Changing a nanobody against a DUF1871 protein

The target is a DUF1871 domain-containing protein from Acinetobacter pragensis.

Target sequence: MILKIYDPFYEASMNSEERSELFIQQIQNVLLHDWDPLNIRKNSSMQDEYDAYIVDVLDILEDENATAAEIAHCLQEIEHEFLGLKKPTDRAEKAAAKIWQHFENFIA

Starting nanobody, numbered sequentially along the chain: QVQLVESGGGLVQAGGSLRLSCAASGFTFLPKGAAWYRQAPGKEREWVAAILSKSGFTKYADSVKGRFTISRDNAKNTVYLQMNSLKPEDTAVYYCYVDGSRRYWGQGTQVTVSA

Predicted complex (target, then binder):
């Protein structure tokens, strides 16, 4: 109990649930701070607006043939088809690359 | 088992108003949000408006800004499109689009605006 608080190797001994929670938080942070197609990241009442898309990213990553390009495509479809954003940008590709790097670290 | 049913279309004179409804059944409404599209004869399907489920943030196509209002009633599992100051150019089949666990389309409701 108290010994877990003072264990200097606690992060090195993270169980699979703790590692998964960190990865989900990393995805959340990328969607809000790097992707952010609505430019809402500084609005304190909208900080969880993109959280529903975390599931879409995780569903893609469950496929053994997953790629960063598939994540980018998913984010681009949300931008274009749901949000009606027509201008081409590279924000979805940049966000997907960051998520992919976190994923590679997660599965290493 | 999941259905989207649009209603409220009809024939209206220019300058008039209509309120479209999109009722969802078979799932809890919209962890992500809903949108309206329209398709005029011989034209591509056009995005009209969207509403986000959590904040209620709304976004509109330039062609309808100030005239159309998207809204929702979560208790009724329904999304609305209030269309005011209608023009003949608004004539189209209007489709509800829901971004949930999957993407769902309604069957459409006809709106006809006479001069």
């Amino acid at each position: 109990m108290i010994l877990k608080i003072y264990d200097p190797f606690y992060e090195a001994s993270m169980n699979s649930e703790e590692r998964s929670e960190l990865f989900i938080q990393q995805i959340q942070n990328v969607l809000l701070h790097d992707w952010d197609p609505l430019n809402i990241r500084k609005n304190s009442s909208m900080q969880d607006e993109y959280d529903a898309y975390i599931v879409d990213v995780l569903d893609i990553l469950e496929d053994e043939n997953a790629t960063a390009a598939e994540i980018a495509h998913c984010l681009q479809e949300i931008e274009h088809e749901f949000l009606g954003l027509k201008k081409p940008t590279d924000r979805a590709e940049k966000a997907a690359a960051k998520i992919w790097q976190h994923f590679e670290n997660f599965i290493a | 088992q999941v259905q989207l049913v649009e209603s409220g279309g009809g024939l209206v004179q220019a300058g008039g108003s209509l309120r479209l409804s999109c009722a969802a059944s078979g799932f809890t409404f919209l962890p992500k949000g809903a949108a309206w599209y329209r398709q005029a004869p011989g034209k591509e399907r056009e995005w009209v408006a969207a509403i986000l489920s959590k904040s209620g943030f709304t976004k509109y196509a330039d062609s309808v800004k100030g005239r159309f209002t998207i809204s929702r009633d979560n208790a009724k599992n329904t999304v609305y499109l209030q269309m005011n100051s209608l023009k003949p150019e608004d004539t189209a089949v209007y489709y509800c689009y829901v971004d949930g666990s999957r993407r769902y389309w309604g069957q459409g409701t006809q709106v006809t605006v006479s001069a």

All structures, and all verdicts on whether a change helped, hurt or preserved binding, were computed rather than measured.

The first candidate changed K to L at position 32, in CDR1, and F to L at position 57, in CDR2. K32 had rested against the target's A52 and Y53 and formed a salt bridge with its D56, while F57 lay against the target's L38 and M46. Modelled in complex, the variant was seemingly a weaker binder, so the starting design remained the baseline. L32 made no lasting contact, and L57 kept only the target's M46. Either loss could have mattered.

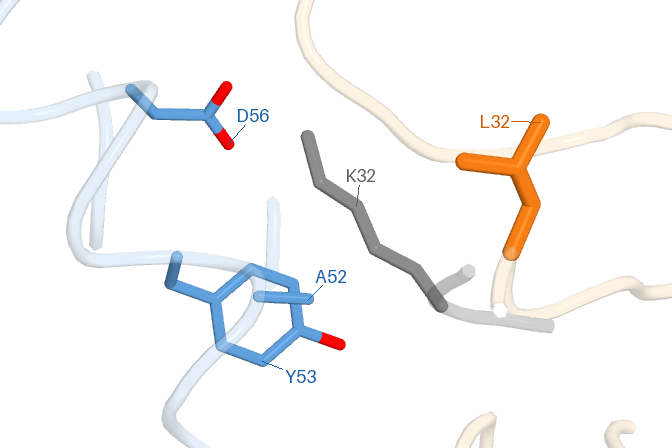
K to L at position 32 near the target's A52, Y53 and D56, with the old side chain gray, the new one orange and target residues blue. Each close-up shows one of several predicted models, with close polar atoms joined by dashes; only those that persist from model to model count as bonds in the text.

Next came G to L at position 33, in CDR1, with A to V at position 50, in CDR2. G33 had grazed the target's F82, and A50 sat against that same ring. The pair was predicted to strongly disfavor complex formation and was dropped. No reliable bound arrangement emerged. Leucine may have been too bulky for a spot that had held only glycine, although the changes were not tested apart.

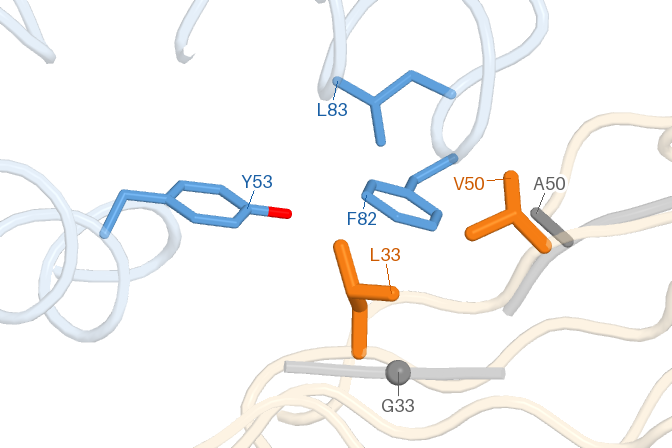
G to L at position 33 and A to V at position 50, with the target's Y53, F82 and L83.

Another candidate changed Y to F at position 97, in CDR3, where the tyrosine leaned on the target's F82. Predicted affinity rose, and this became the baseline. F97 kept that contact, and the binder's R103 gained a salt bridge to the target's E81. The change removed only a hydroxyl, which suggests that this spot preferred a purely nonpolar side chain.

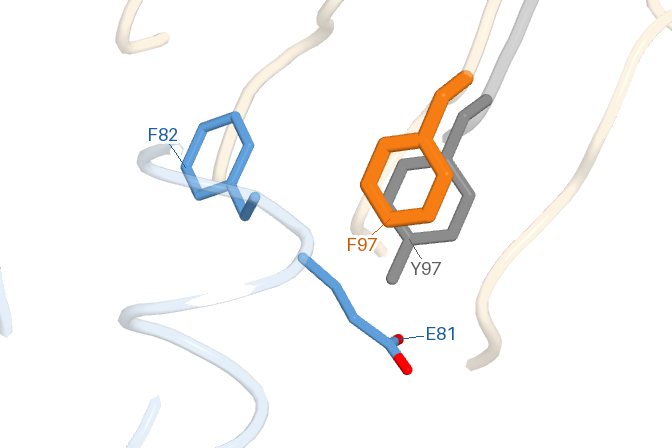
Y to F at position 97, beside the target's E81 and F82.

F to R at position 29, in CDR1, was then paired with A to V at position 50. F29 had no regular contact with the target, and A50 touched its F82. The modelled grip neither tightened nor loosened appreciably, so the baseline stood. R29 stayed clear of the target, and V50 still met its F82. Valine evidently could fit here, which pointed toward leucine at position 33 as the trouble in the earlier pair.

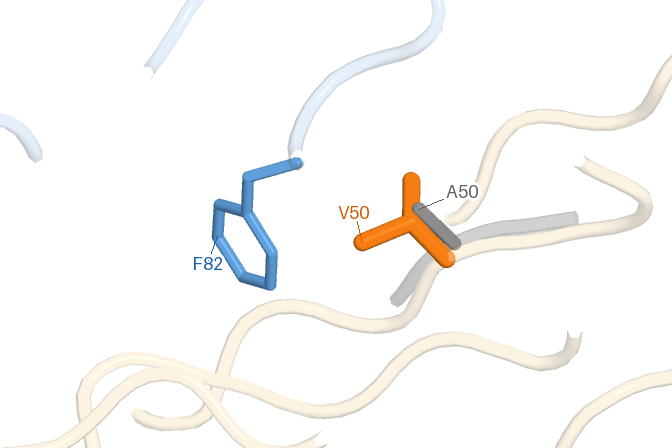
A to V at position 50, next to the target's F82.

In CDR2, a candidate changed S to Y at position 55. The serine had nestled against the target's M46 and hydrogen-bonded to its E49 through both side chain and backbone. In the model, the variant behaved as a badly compromised binder and was set aside. It could not be placed on the target with confidence. Tyrosine also carries a hydroxyl, but at the far end of a large ring, probably out of position for the close bonding serine managed.

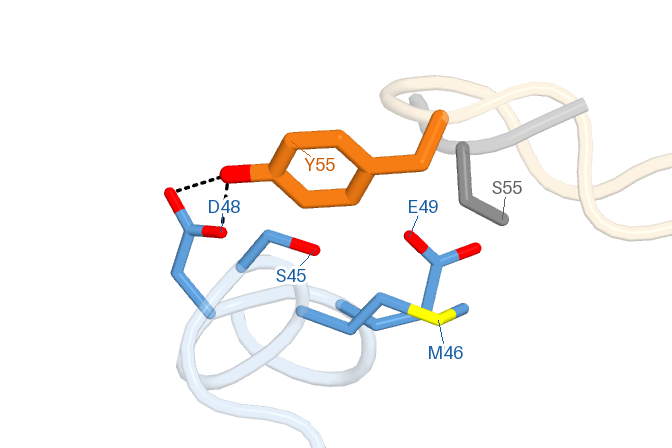
S to Y at position 55, with the target's S45, M46, D48 and E49.

The binder was next changed by L to R at position 52, a CDR2 residue tucked against the target's L38, E49 and F82. What followed was severe impairment of predicted binding, and leucine stayed. The model found no convincing pose. Although the target's E49 offered an opposite charge, a long, charged arginine was likely a poor match for its oily L38 and F82.

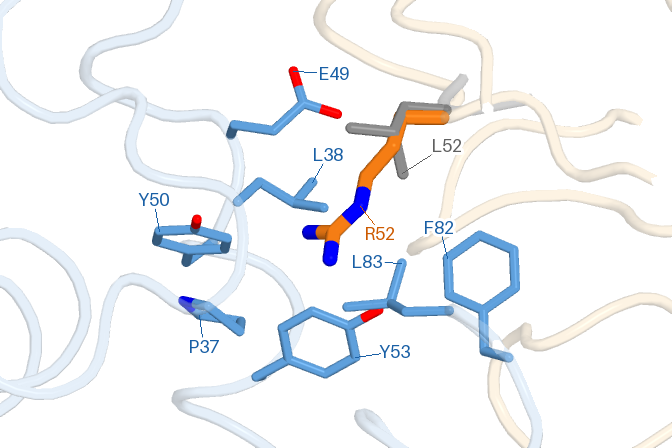
L to R at position 52, overlaid on the earlier pose, with target residues including L38, E49, Y53 and F82.

A to D at position 35 replaced a CDR1 alanine that just brushed the target's F82. Modelled with the target, this variant appeared to be a far weaker binder and was discarded. Its placement was uncertain. Aspartate would probably have buried a negative charge beside the target's F82 ring and near its acidic E81, so even a light contact could be demanding about chemistry.

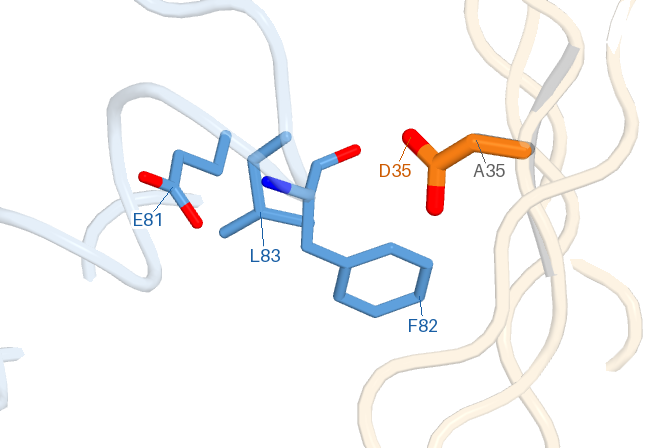
A to D at position 35, overlaid on the earlier pose, with the target's E81, F82 and L83.

K to L at position 32 then returned by itself, replacing the lysine that lay on the target's A52 and Y53 and paired with its D56. The change likely disfavored complex formation, according to the prediction, and was not kept. This time L32 held on to the target's A52 and Y53, but it could not form the salt bridge. That made the lost charge pair the most plausible cost.

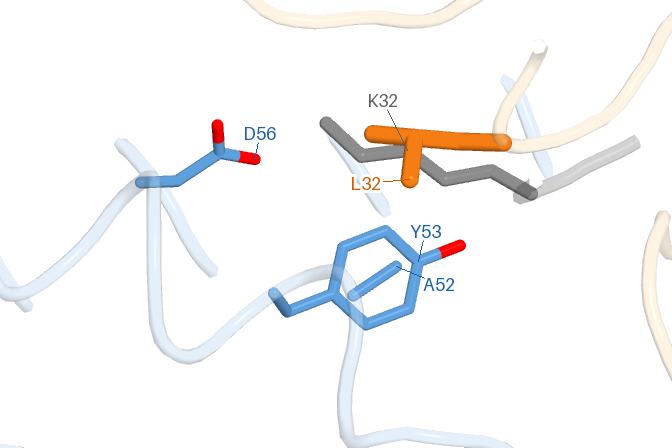
K to L at position 32, with the target's A52, Y53 and D56.

The next candidate combined A to V at position 50 with F to Y at position 57. A50 had contacted the target's F82, and F57 its L38 and M46. Computed affinity stayed about level, and the baseline was unchanged. Both new side chains kept their predecessors' partners, although the binder's R103 lost its salt bridge to the target's E81. Position 57 seemed to have room for a hydroxyl on its ring.

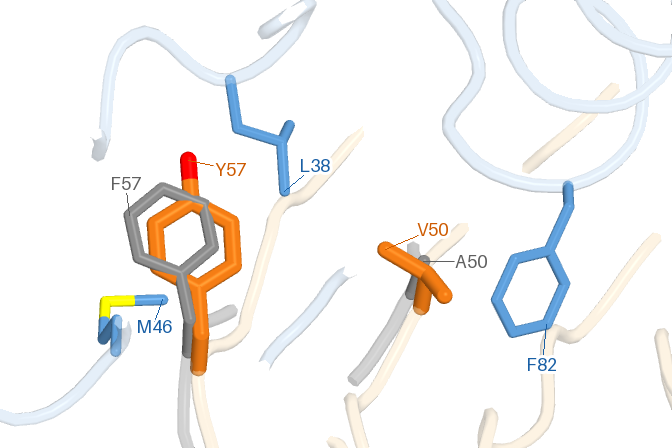
F to Y at position 57 and A to V at position 50, with the target's L38, M46 and F82.

In CDR3, R to P at position 103 replaced an arginine that lay along the target's E77 and formed salt bridges with its E77 and E81. The predicted grip loosened sharply, and arginine was retained. No dependable complex was found. Proline offers no charge to those glutamates and also restricts the backbone, so lost attraction and a distorted loop were both plausible causes.

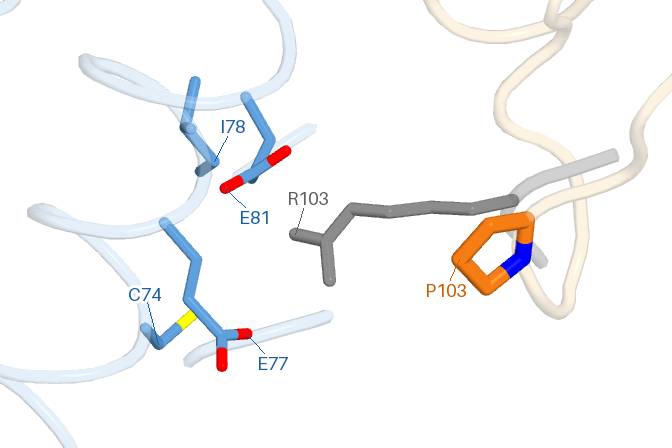
R to P at position 103, with the target's C74, E77, I78 and E81.

K to S at position 32 was tried with L to V at position 52. The lysine had engaged the target's A52, Y53 and D56, and the leucine its L38, E49 and F82. The variant behaved as a much poorer binder in the model and was dropped. S32 had no stable contact, while V52 kept the target's L38 and E49 but fell short of F82. The binder's R103 also lost its bridge to the target's E81. A new backbone hydrogen bond from the binder's S101 to the target's D56 apparently could not compensate for the shorter side chains.

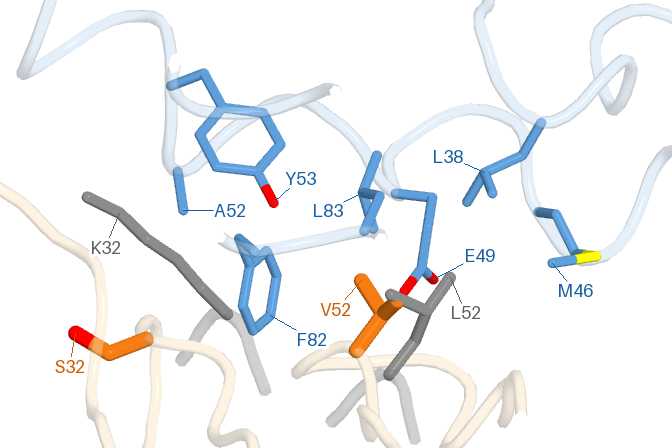
L to V at position 52 and K to S at position 32, with target residues including L38, E49, A52, Y53 and F82.

The binder was then changed by P to F at position 31, in CDR1, and D to A at position 99, in CDR3. P31 had no consistent target contact, whereas D99 hydrogen-bonded to the target's Y53 and touched its F82. There was essentially no net effect on predicted binding, so the baseline stayed. F31 skimmed the target's A52, and A99 settled against its I78 and F82. The binder's S53 and S101 gained hydrogen bonds to the target's E49 and D56, respectively. Meanwhile, its K54 lost a salt bridge to the target's D48, and its F57 left the target's L38 and M46. Gains and losses may have cancelled.

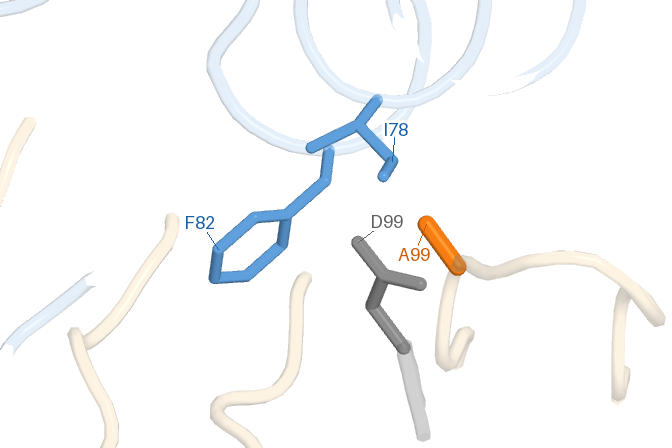
D to A at position 99, with the old binder overlaid on the new pose, near the target's I78 and F82.

Another candidate joined A to W at position 35 with D to N at position 99. A35 had lightly touched the target's F82, and D99 had contacted its Y53 and F82. In the modelled complex, the variant looked like a far weaker binder, and it was rejected. Its pose was unresolved. Since position 99 had already accepted an uncharged residue, crowding by tryptophan was the likelier explanation, though this was not isolated.

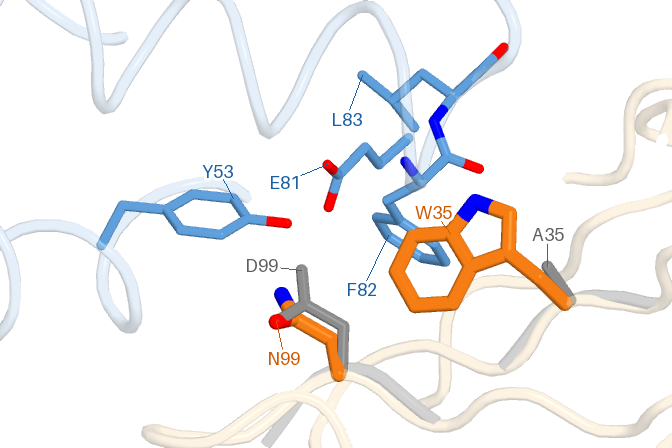
A to W at position 35 and D to N at position 99, overlaid on the earlier pose, with the target's Y53, E81, F82 and L83.

In CDR1, F to R at position 29 was paired with K to R at position 32. F29 had made no sustained contact, while K32 met the target's A52 and Y53 and paired with its D56. The combination was predicted to favor complex formation and became the baseline. R29 only grazed the target's V55. R32 preserved the lysine's contacts and added a hydrogen bond to the backbone of the target's A52. Arginine's broad charged tip can serve several partners at once, which made position 32 the likelier source of the gain, although neither change was tested alone.

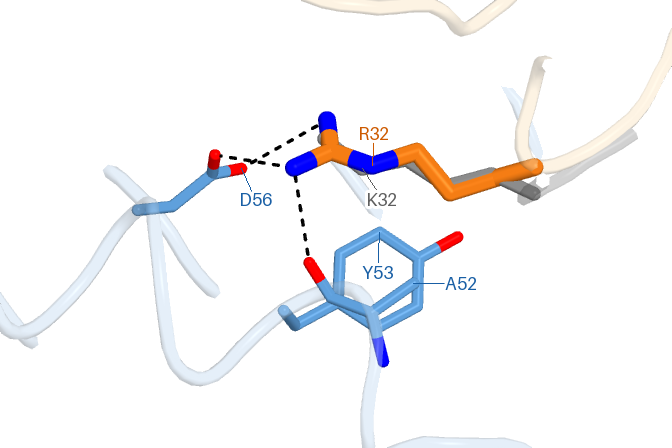
K to R at position 32, with the target's A52, Y53 and D56.

Next were R to I at position 29 and, in CDR2, I to V at position 51. Both old residues had made only glancing contact, R29 with the target's V55 and I51 with its F82. Predicted affinity fell steeply, and neither change was kept. I29 had no lasting contact, V51 still brushed the target's F82, and the binder's R32 slipped off the target's Y53, while some contacts appeared elsewhere. These small shifts did not explain so large a drop.

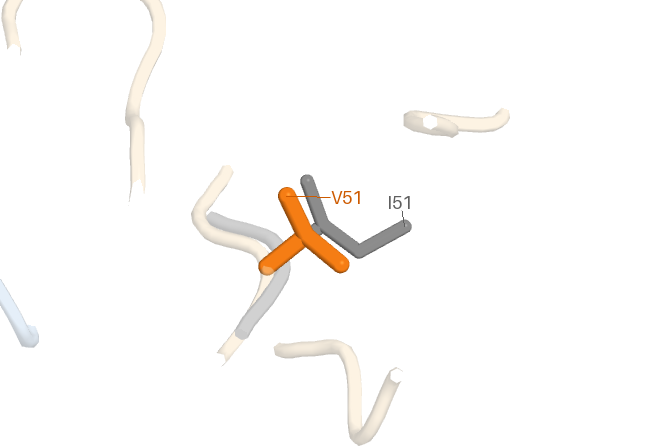
I to V at position 51, with no target residue close enough to be drawn.

A further candidate changed L to E at position 52 and F to L at position 57. L52 had pressed against the target's E49 and F82, and F57 against its L38 and M46. The computed grip loosened greatly, leaving the baseline in place. No trustworthy pose emerged. Glutamate would have put a negative charge beside the target's E49 and against a nonpolar ring, a likely mismatch, and the smaller residue at position 57 may have added to it.

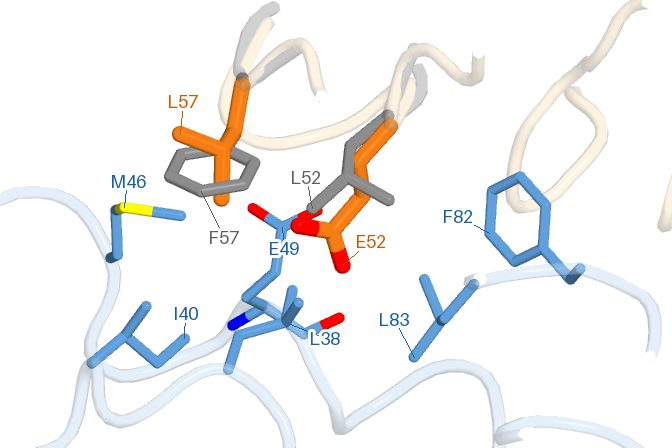
L to E at position 52 and F to L at position 57, overlaid on the earlier pose, with target residues including L38, M46, E49 and F82.

R to T at position 32 came with L to A at position 52. R32 had engaged the target's A52, Y53 and D56, and L52 its E49 and F82. The variant behaved as a severely compromised binder in the prediction and was dropped. The model could not settle on a placement. As with the earlier shortening at these positions, the new side chains probably lacked both the charge for the target's D56 and the reach for its F82.

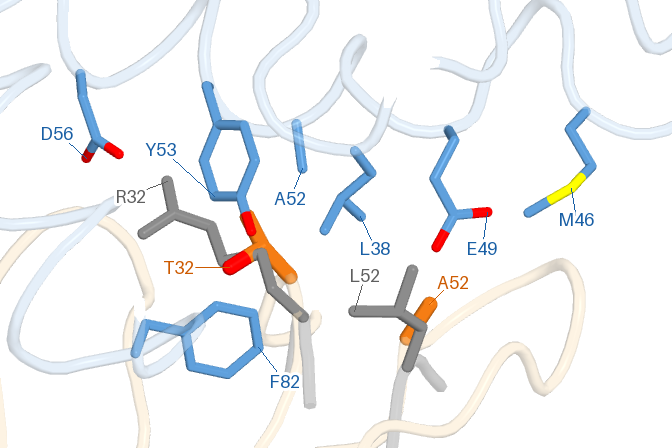
R to T at position 32 and L to A at position 52, with target residues including E49, A52, Y53, D56 and F82.

The binder was changed by A to S at position 34, in CDR1, and S to K at position 55. A34 had skimmed the target's F82, while S55 touched its M46 and hydrogen-bonded to its E49. Predicted binding was heavily impaired, and the baseline held. S34 stayed in light contact with the target's F82. K55 lay against the target's M46 and E49, bonded to E49 through the backbone and formed a salt bridge with D48. These attractive-looking contacts did not account for the result. Losing serine's side-chain hydrogen bond may have mattered, as with tyrosine earlier, but position 34 could also have contributed.

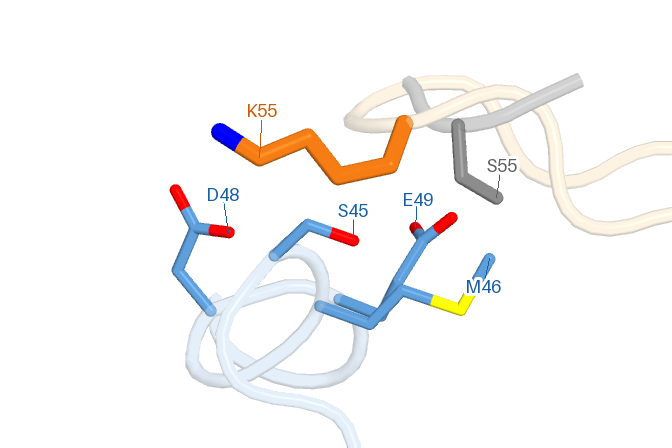
S to K at position 55, with the target's S45, M46, D48 and E49.

A to V at position 50 was then combined with F to L at position 97. A50 had rested on the target's F82, and F97 on its E81 and F82. Modelled in complex, the variant was seemingly a stronger binder and became the baseline. V50 and L97 kept those partners, while the binder's A35 now sat more firmly against the target's F82 and its framework W105 met the target's E81. Valine had brought no clear gain in earlier pairings, so leucine, or the two together, may have let the binder close more snugly around the ring.

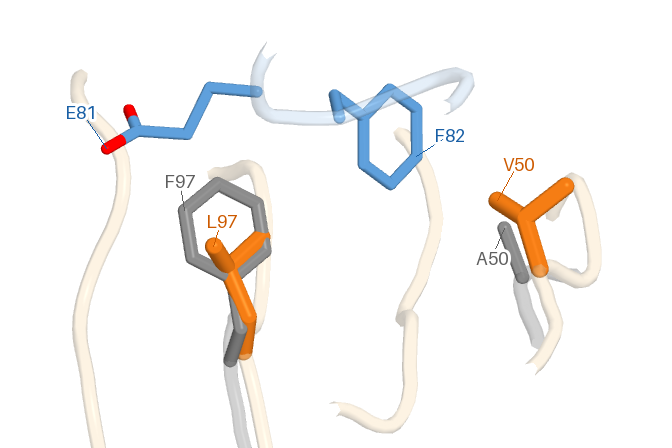
F to L at position 97 and A to V at position 50, with the target's E81 and F82.

That candidate was the best overall, predicted to bind far better than the start and with a confidently modelled interface. It carried F to R at position 29, K to R at position 32, A to V at position 50 and Y to L, by way of F, at position 97.

Final sequence: QVQLVESGGGLVQAGGSLRLSCAASGFTRLPRGAAWYRQAPGKEREWVAVILSKSGFTKYADSVKGRFTISRDNAKNTVYLQMNSLKPEDTAVYYCLVDGSRRYWGQGTQVTVSA

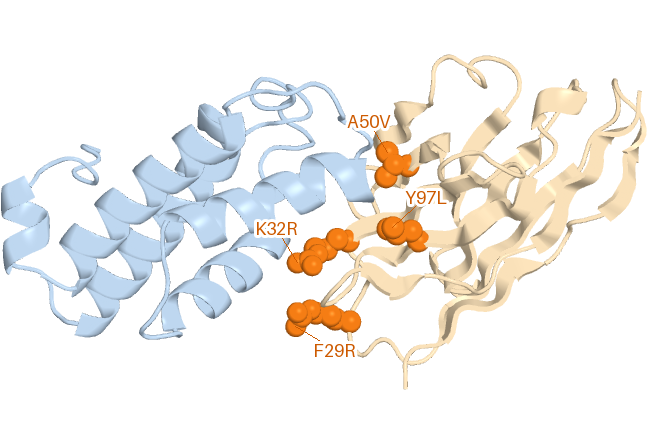
The final complex, with the target pale blue, the binder pale orange and side chains that differ from the start as orange spheres.

For this target, the predictions favor a close, mostly nonpolar pocket around its F82. On the binder, that means a small alanine at position 35, alanine or valine at 50, leucine at 52, and leucine or phenylalanine rather than tyrosine at 97. The binder's framework Y37 and W47, never varied, hydrogen-bond to the backbone of the target's E81 and F82.

Around that pocket, the predictions favor positive side chains facing the target's acidic residues: arginine or lysine at binder position 32 for D56, and arginine at 103 for E77 and E81, with the untested K54 pairing with D48. They also favor serine at 55 for the target's E49 and an aromatic ring at 57 for its L38 and M46. Charge at 35 or 52, uncharged replacements at 32, proline at 103 and a large residue at 55 look best avoided. So, on the less certain evidence of paired changes, do bulk at 33 or 35 and a shorter side chain at 52.